# A nanobody against a Bacillus DUF960 protein

The surface we are looking at is one face of a helix, together with a neighbouring strand and the loop that follows it. It belongs to a DUF960 domain-containing protein from Bacillus, and our binder, a nanobody, covers it with its three CDR loops. Every structure and outcome here comes from computer prediction, with nothing measured in an assay.

Here is the target: MKIFNLYRQCYGTASIDKILPSIITKSIWDFFKTQIIMRSNTKSLLSYKHIFNLKLEDNYLVLNYQQENLDFEIRSKTNVIVDNLPMEQSIWIIDNGKSFIMMLPSDY

And the starting nanobody: QVQLVESGGGLVQPRGSLRLSCAASGFIEKFLFVSWYRQAPGKEREMVSTIFISIIRKNYSDSVKGRFTISRDNAKNTVYLHMNSLKPEDTAVYYCNAVSESEEPWGQGTQVTVSS

The two are predicted to dock like this:
Amino acid sequence: MKIFNLYRQCYGTASIDKILPSIITKSIWDFFKTQIIMRSNTKSLLSYKHIFNLKLEDNYLVLNYQQENLDFEIRSKTNVIVDNLPMEQSIWIIDNGKSFIMMLPSDY
Amino acid sequence: QVQLVESGGGLVQPRGSLRLSCAASGFIEKFLFVSWYRQAPGKEREMVSTIFISIIRKNYSDSVKGRFTISRDNAKNTVYLHMNSLKPEDTAVYYCNAVSESEEPWGQGTQVTVSS
């Protein structure tokens, strides 16, 4: 049996808490944790910076995910329905060695 | 803490169909993904299919693509495996597994036997 408690140290900056509803931040975190778990069985390199570009398609939240310094991105349509985004934002998750921090690029 | 109970297994003829159910004792929305695995006698447990909870995505092993379909019903906290065009090679105990950041419960399994 394996326990997936390795990501309970996930924090958002005050800026994130102000601009993003929790349903959106939860969707980003769920996607990110899924990527980490699914990639644990590969020898893929993991960057310290994970970049999410948010957009809407037919009121569904779409996540465009990429890692800095790797030439790939993953586009995922979520099941989250929102009326609008607070602006089309680039959202970062930074791995500082002990925790993951969701932030705006301006928080860096 | 969340318990999973599989059902729907049984004996079926080749090219037959079965629907397996994985019923959860809690909300399946708390999980990141739910998977079906199977284990035939003398073989290692292998992934069959995965349904992701927060994104619109499903994965299938190559051996079942086009024949099996995974789905879920949130109101019933249940994940299904619809198996069509069954082959003797599909004979195995089928297990349901759900993964979150805090737990990854397994069911006790349901036997599927495809007669040769």

We number each chain sequentially, without an antibody scheme. At the start, the binder's L32, F33 and F52 lie against the helix, and its residues 53 to 56 follow the strand and loop. Its E101 forms a salt bridge with target K33.

## The helix face and the neighbouring strand

We begin with F33→N + S100→Q, which is predicted to diminish binding sharply. In the starting design, the binder's F33, in CDR1, rests on target T34, I37 and M38, while S100, in CDR3, only grazes target F4. The new design cannot be placed reliably. A small amide probably suits that greasy patch poorly, though this pair cannot tell us which swap is responsible.

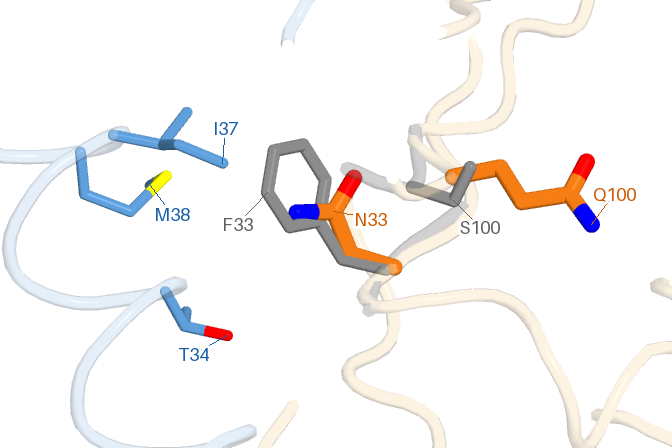
F33→N + S100→Q laid onto the earlier pose, with old side chains gray, new ones orange, and target T34, I37 and M38 blue. Dashes in these pictures mark polar contacts in a single prediction; the text goes by what most predictions agree on, which may be fewer bonds.

Next is I55→L + I56→L in CDR2, which outperforms the start in silico. Binder position 55 stays on target F31 and trades S76 for T78. Position 56 keeps its backbone hydrogen bond to target K77 and adds contacts with Y60 and N79. Nearby, binder S54 gains a hydrogen bond to target D30. Leucine branches farther from the backbone than isoleucine, which may help this stretch settle. We carry both swaps forward.

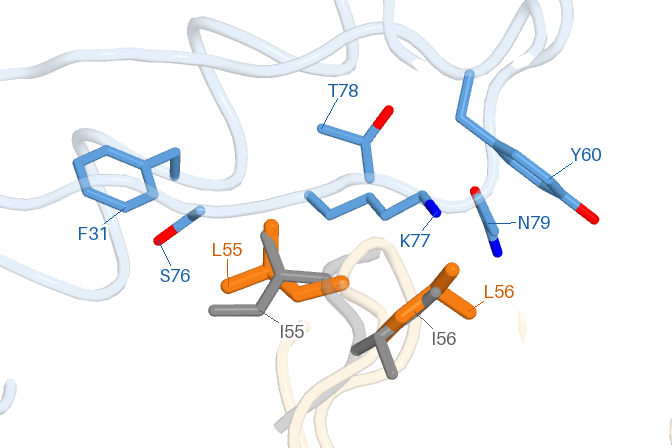
I55→L + I56→L beside target F31, Y60 and S76 through N79.

With F52→Y + S54→T + L55→V + S100→A, predicted affinity decreases steeply. Three swaps alter CDR2 contacts: F52 with target T34 and M38, S54 with target D30 and N79, and L55 with target F31 and T78. Each looks conservative, yet the combination leaves no trustworthy pose, and we cannot single out a cause.

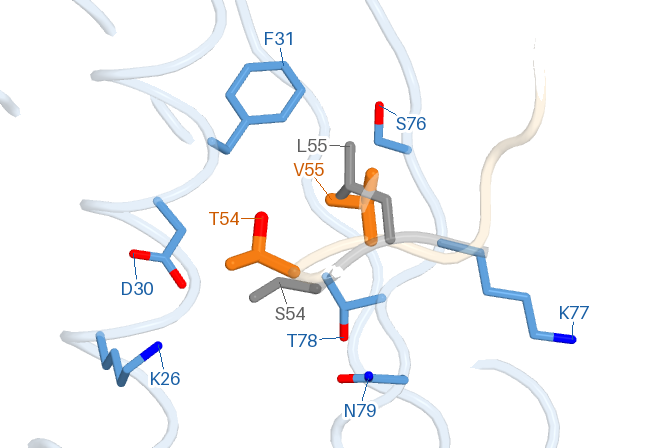
S54→T + L55→V laid onto the earlier pose, near target D30, F31, T78 and N79.

The design L32→I + F33→M + I53→L + S54→G is far less likely to bind, by the model. Before the swaps, the CDR1 pair covers target D30, K33, T34, I37 and M38, and the CDR2 pair holds target N79 through backbone hydrogen bonds. Afterwards, the nanobody's position is uncertain. Losing a ring and loosening the backbone with glycine could both contribute.

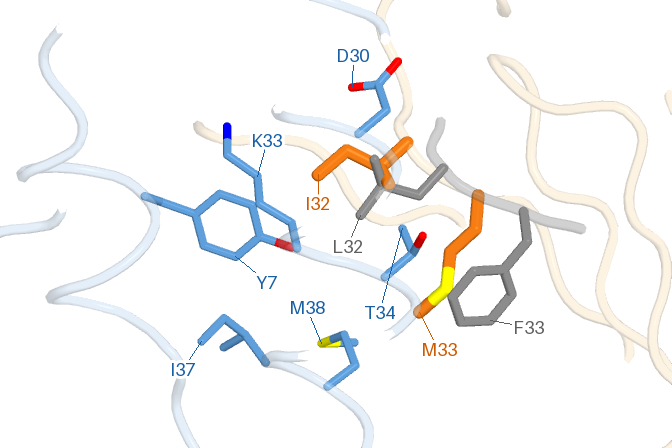
L32→I + F33→M with target D30, K33, T34, I37 and M38.

## CDR3 and the contacts along the helix

Now take V34→I + R57→E + E101→D + S102→G, which is predicted to boost binding. The binder's R57 has no lasting contact, whereas E57 lies against target S76, and its negative charge may be more welcome beside target K77. In CDR3, the shorter D101 keeps the salt bridge to target K33 and packs against F4 in place of L6 and K33. Binder G102 only brushes the target, and I34 makes no steady contact. The credit belongs to the group, and all four swaps join the best design so far.

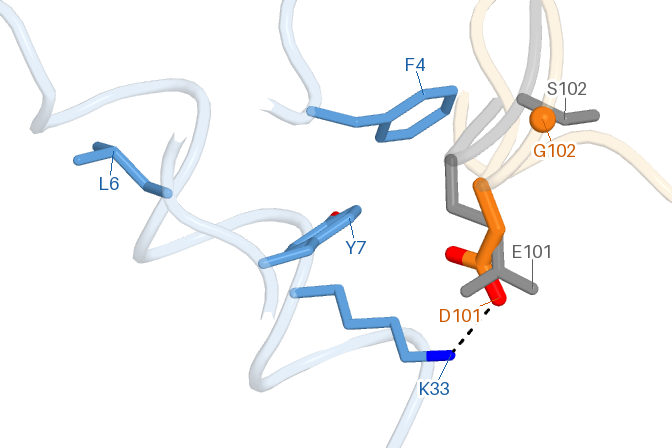
E101→D + S102→G near target F4, L6, Y7 and K33.

On its own, F52→I is predicted to bind much more weakly. The binder's phenylalanine spans target T34 and M38, while isoleucine touches F31 and T34, and the pose shifts. Binder I53 and S54 lose their backbone hydrogen bonds to target N79, and binder L55 exchanges target S76 for S27. The ring seems to keep the rest of CDR2 aligned.

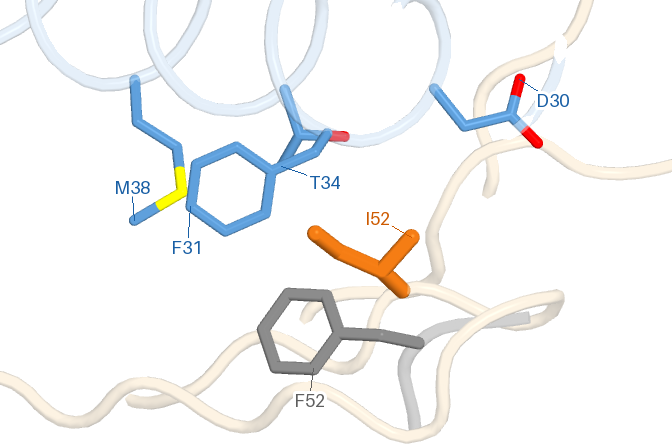
F52→I with target D30, F31, T34 and M38.

In CDR1, F33→L underperforms in silico. Where the ring covers target T34, I37 and M38, leucine only skims the first two. Binder S54 picks up some packing against target D30, but that does not make up the difference. Being hydrophobic is apparently not enough here, and the patch seems to call for a broader side chain.

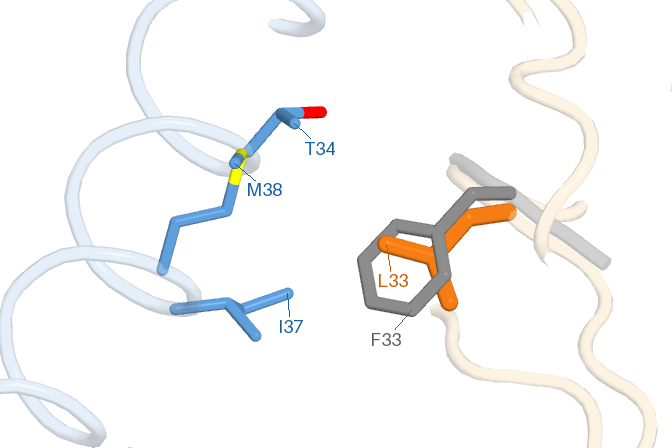
F33→L with target T34, I37 and M38.

For F33→V + F52→N + L55→Q + D101→V, predicted affinity decreases greatly. This design removes both binder rings from target T34 and M38, puts a polar amide where leucine meets target F31, and deletes the charge that pairs with target K33. No convincing complex emerges, and any of those losses could contribute.

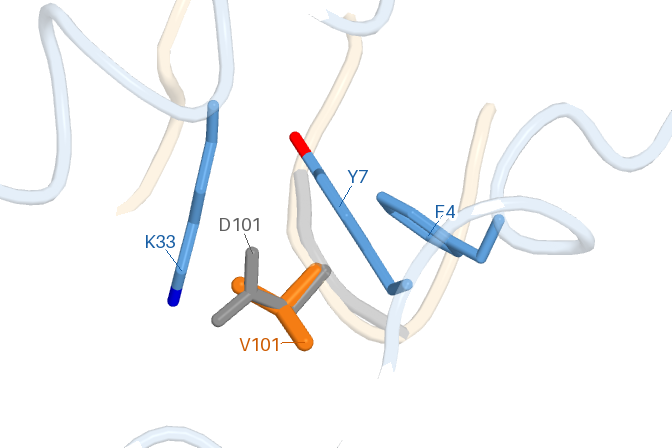
D101→V laid onto the earlier pose, near target F4, Y7 and K33.

What about F33→N alone? It is predicted to diminish binding severely. With the ring gone from target T34, I37 and M38, the model cannot settle on a placement, so this swap does its damage without help from S100→Q. At binder position 33, phenylalanine leads, leucine follows and asparagine trails, which suggests that both size and nonpolar character matter.

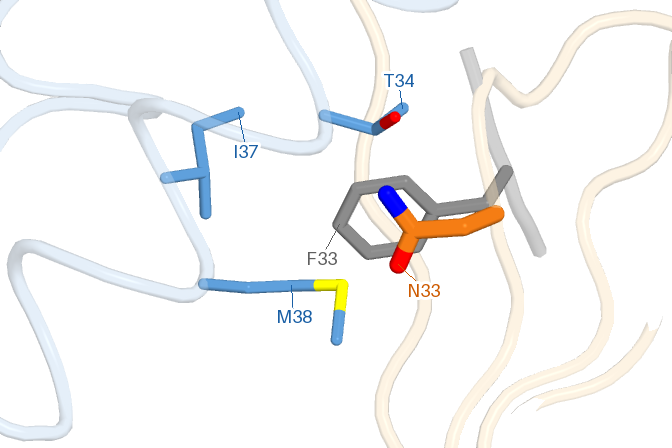
F33→N with target T34, I37 and M38.

In CDR3, V99→Y gives a design that is predicted to bind more weakly. Valine touches target F4, and tyrosine lies against target I37 instead. The larger side chain may fit less comfortably, but exchanging one contact for another does not clearly explain the result.

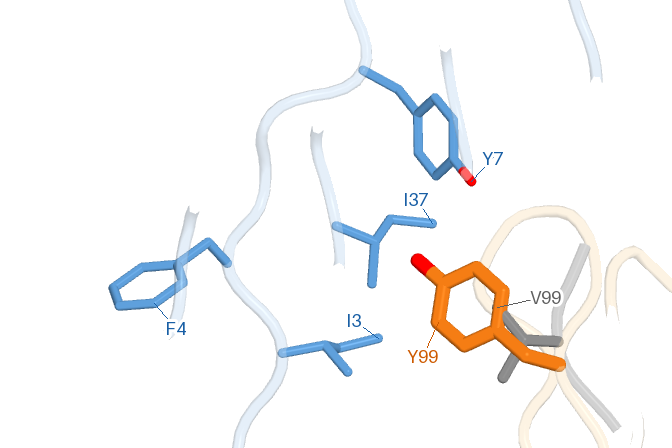
V99→Y among target I3, F4, Y7 and I37.

The pair E57→T + D101→L is less likely to bind, by the model. Binder position 57 gives up target S76 and just brushes K77. Leucine at binder position 101 packs against target Y7 and K33, but cannot form aspartate's salt bridge. Removing two acids near target lysines plausibly costs more than the new packing returns, although we cannot separate the two effects.

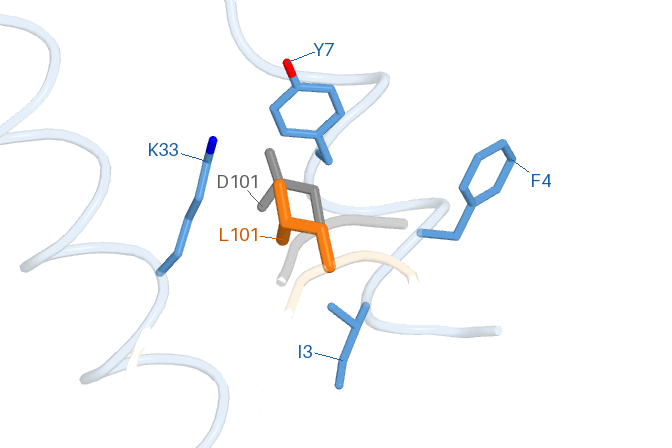
D101→L among target I3, F4, Y7 and K33.

## The pocket between helix and strand, and the rim

Back in CDR2, L55→F is predicted to bind more tightly. At this stage the leucine touches target F31, S76 and T78. Phenylalanine keeps all three and also reaches D30 and L63, while binder S54 gains packing against target D30. The larger, flat ring appears to fill the pocket between helix and strand more completely. This becomes the best design so far.

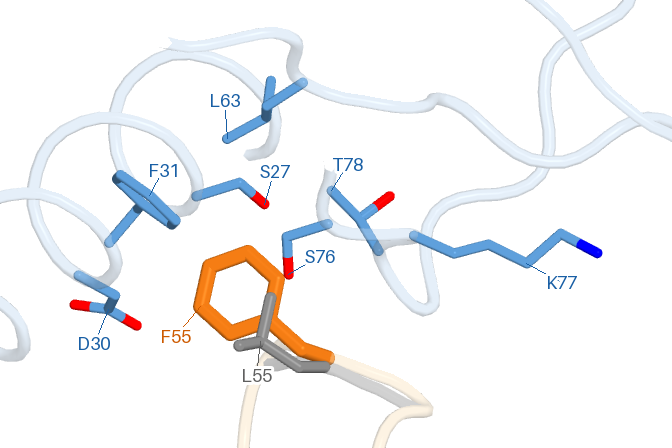
L55→F with target D30, F31, L63, S76 and T78.

From there, F55→V + D101→L underperforms badly in silico. One swap shrinks the side chain that reaches target F31 and L63, and the other removes the salt bridge to target K33. There is no dependable pose to inspect, but weakening two separate attachment points is a reasonable explanation.

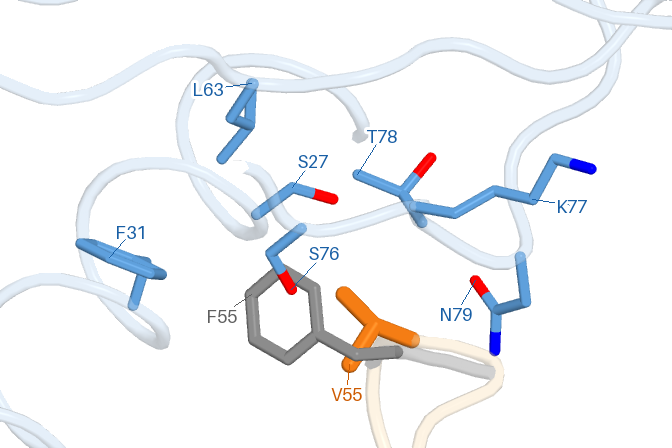
F55→V laid onto the earlier pose, near target F31, L63, S76 and T78.

With F55→V alone, predicted affinity also decreases sharply. This time we have a pose: valine touches target F31, S76 and T78 but misses D30 and L63, and binder S54 stops packing against target D30. Even with binder D101 retained, a partly empty pocket seems costly.

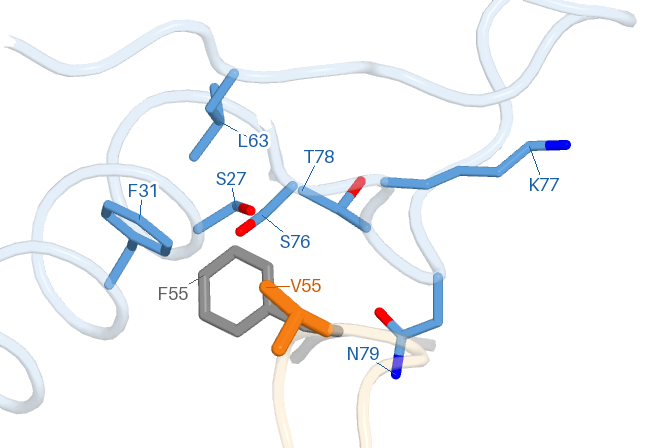
F55→V with target F31, L63, S76 and T78.

Over in CDR1, E29→Q leaves predicted affinity essentially unchanged. Acid and amide alike make only glancing contact with target K26, so the charge at this edge of the interface seems to matter little. The binder keeps E29.

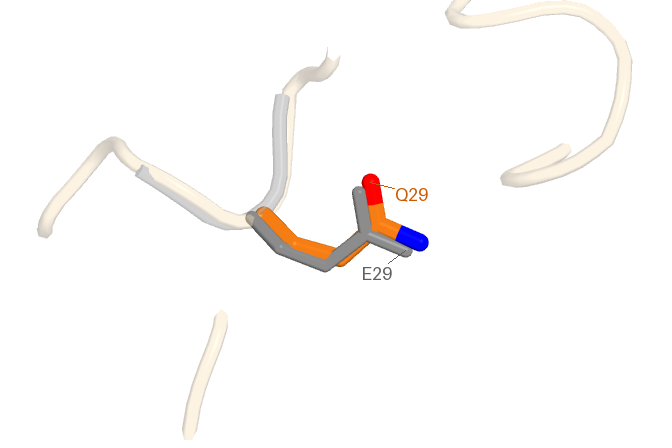
E29→Q, with no target residue close enough to be drawn.

At binder position 57, E57→F is predicted to diminish binding. In the best design so far, glutamate lies against target S76 and forms hydrogen bonds to it and to the backbone of target K77. The phenylalanine side chain can make neither bond and finds no stable contact in exchange. This spot apparently prefers a hydrogen-bond acceptor with enough reach.

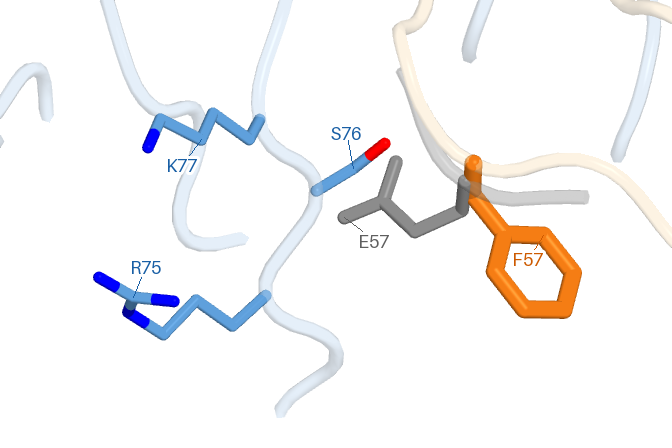
E57→F beside target R75, S76 and K77.

The design F52→M + F55→H + L56→M + S100→Y is predicted to bind far more weakly. Binder M52 leaves target M38 for D30 and F31, keeping T34. Binder H55 stays in the pocket and makes hydrogen bonds to target S27 and S76. Binder M56 keeps its backbone bond but loses target N79, and Y100 finds no steady partner. Elsewhere, binder F33 also lets go of target M38, and binder D101 loses its salt bridge. The new hydrogen bonds seem unable to offset a looser grip on the helix, though no one swap can take the blame.

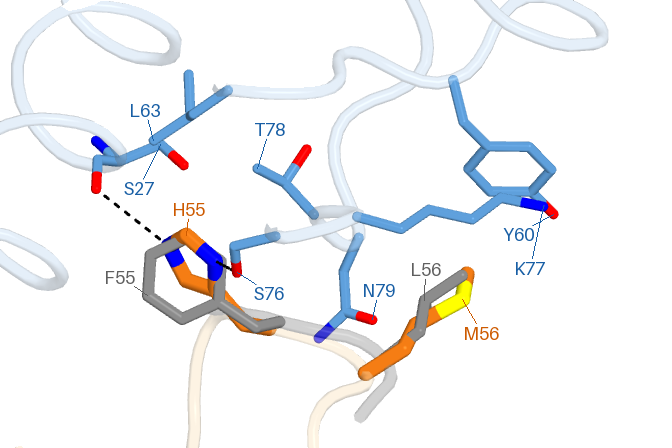
F55→H + L56→M with target S27, Y60, L63 and S76 through N79.

With F55→I, the nanobody is much less likely to bind, by the model. Isoleucine, the starting residue here, behaves like valine: it touches target F31, S76 and T78 and falls short of D30 and L63. Binder S54 again loses its packing against target D30. These branched side chains appear too small to stand in for the ring.

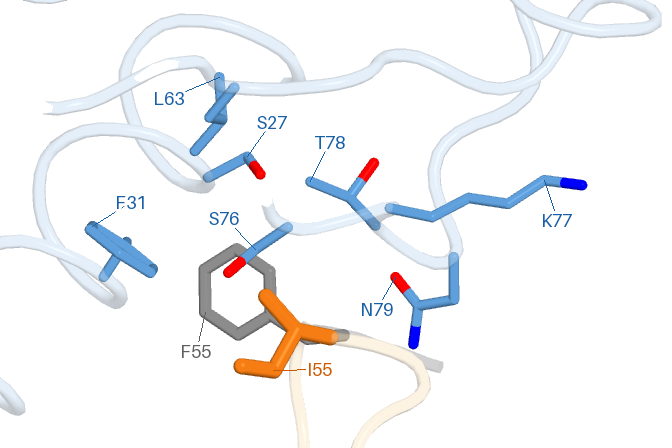
F55→I with target F31, L63, S76 and T78.

## The whole interface

The best design overall carries V34→I + I55→F + I56→L + R57→E + E101→D + S102→G. It is predicted to bind far more tightly than the start, and its interface is modelled with confidence.

Here is its sequence: QVQLVESGGGLVQPRGSLRLSCAASGFIEKFLFISWYRQAPGKEREMVSTIFISFLEKNYSDSVKGRFTISRDNAKNTVYLHMNSLKPEDTAVYYCNAVSDGEEPWGQGTQVTVSS

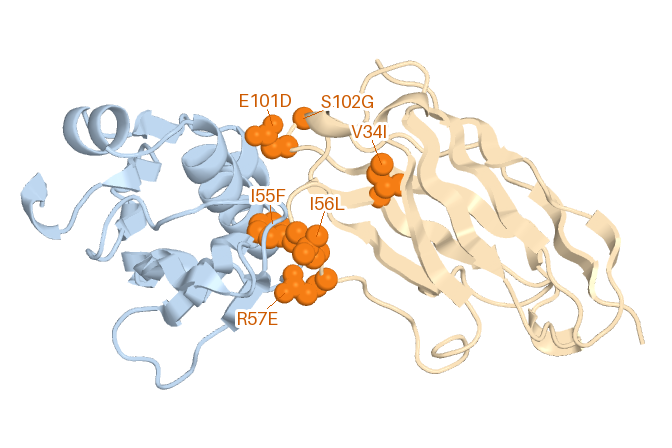
The final complex, with the target pale blue, the binder pale orange, and side chains that differ from the start as orange spheres.

So what does this target want? The predictions favor three phenylalanines on the binder. F33 and F52 cover the helix around target T34 and M38, and F55 fills the pocket by target F31 and L63.

Along the strand and loop, they favor a CDR2 whose backbone bonds to target K77 and N79, with serine at 54, leucine at 56, and glutamate at 57 reaching target S76. In CDR3, they favor an acid at 101 facing target K33, and valine over tyrosine at 99. The preferences at binder positions 54, 56 and 101 are less certain, because those swaps only occur in groups.

By the same predictions, avoid smaller or polar replacements for the three rings, swaps that pull CDR2 out of alignment, and hydrophobic residues in place of the acids at 57 and 101.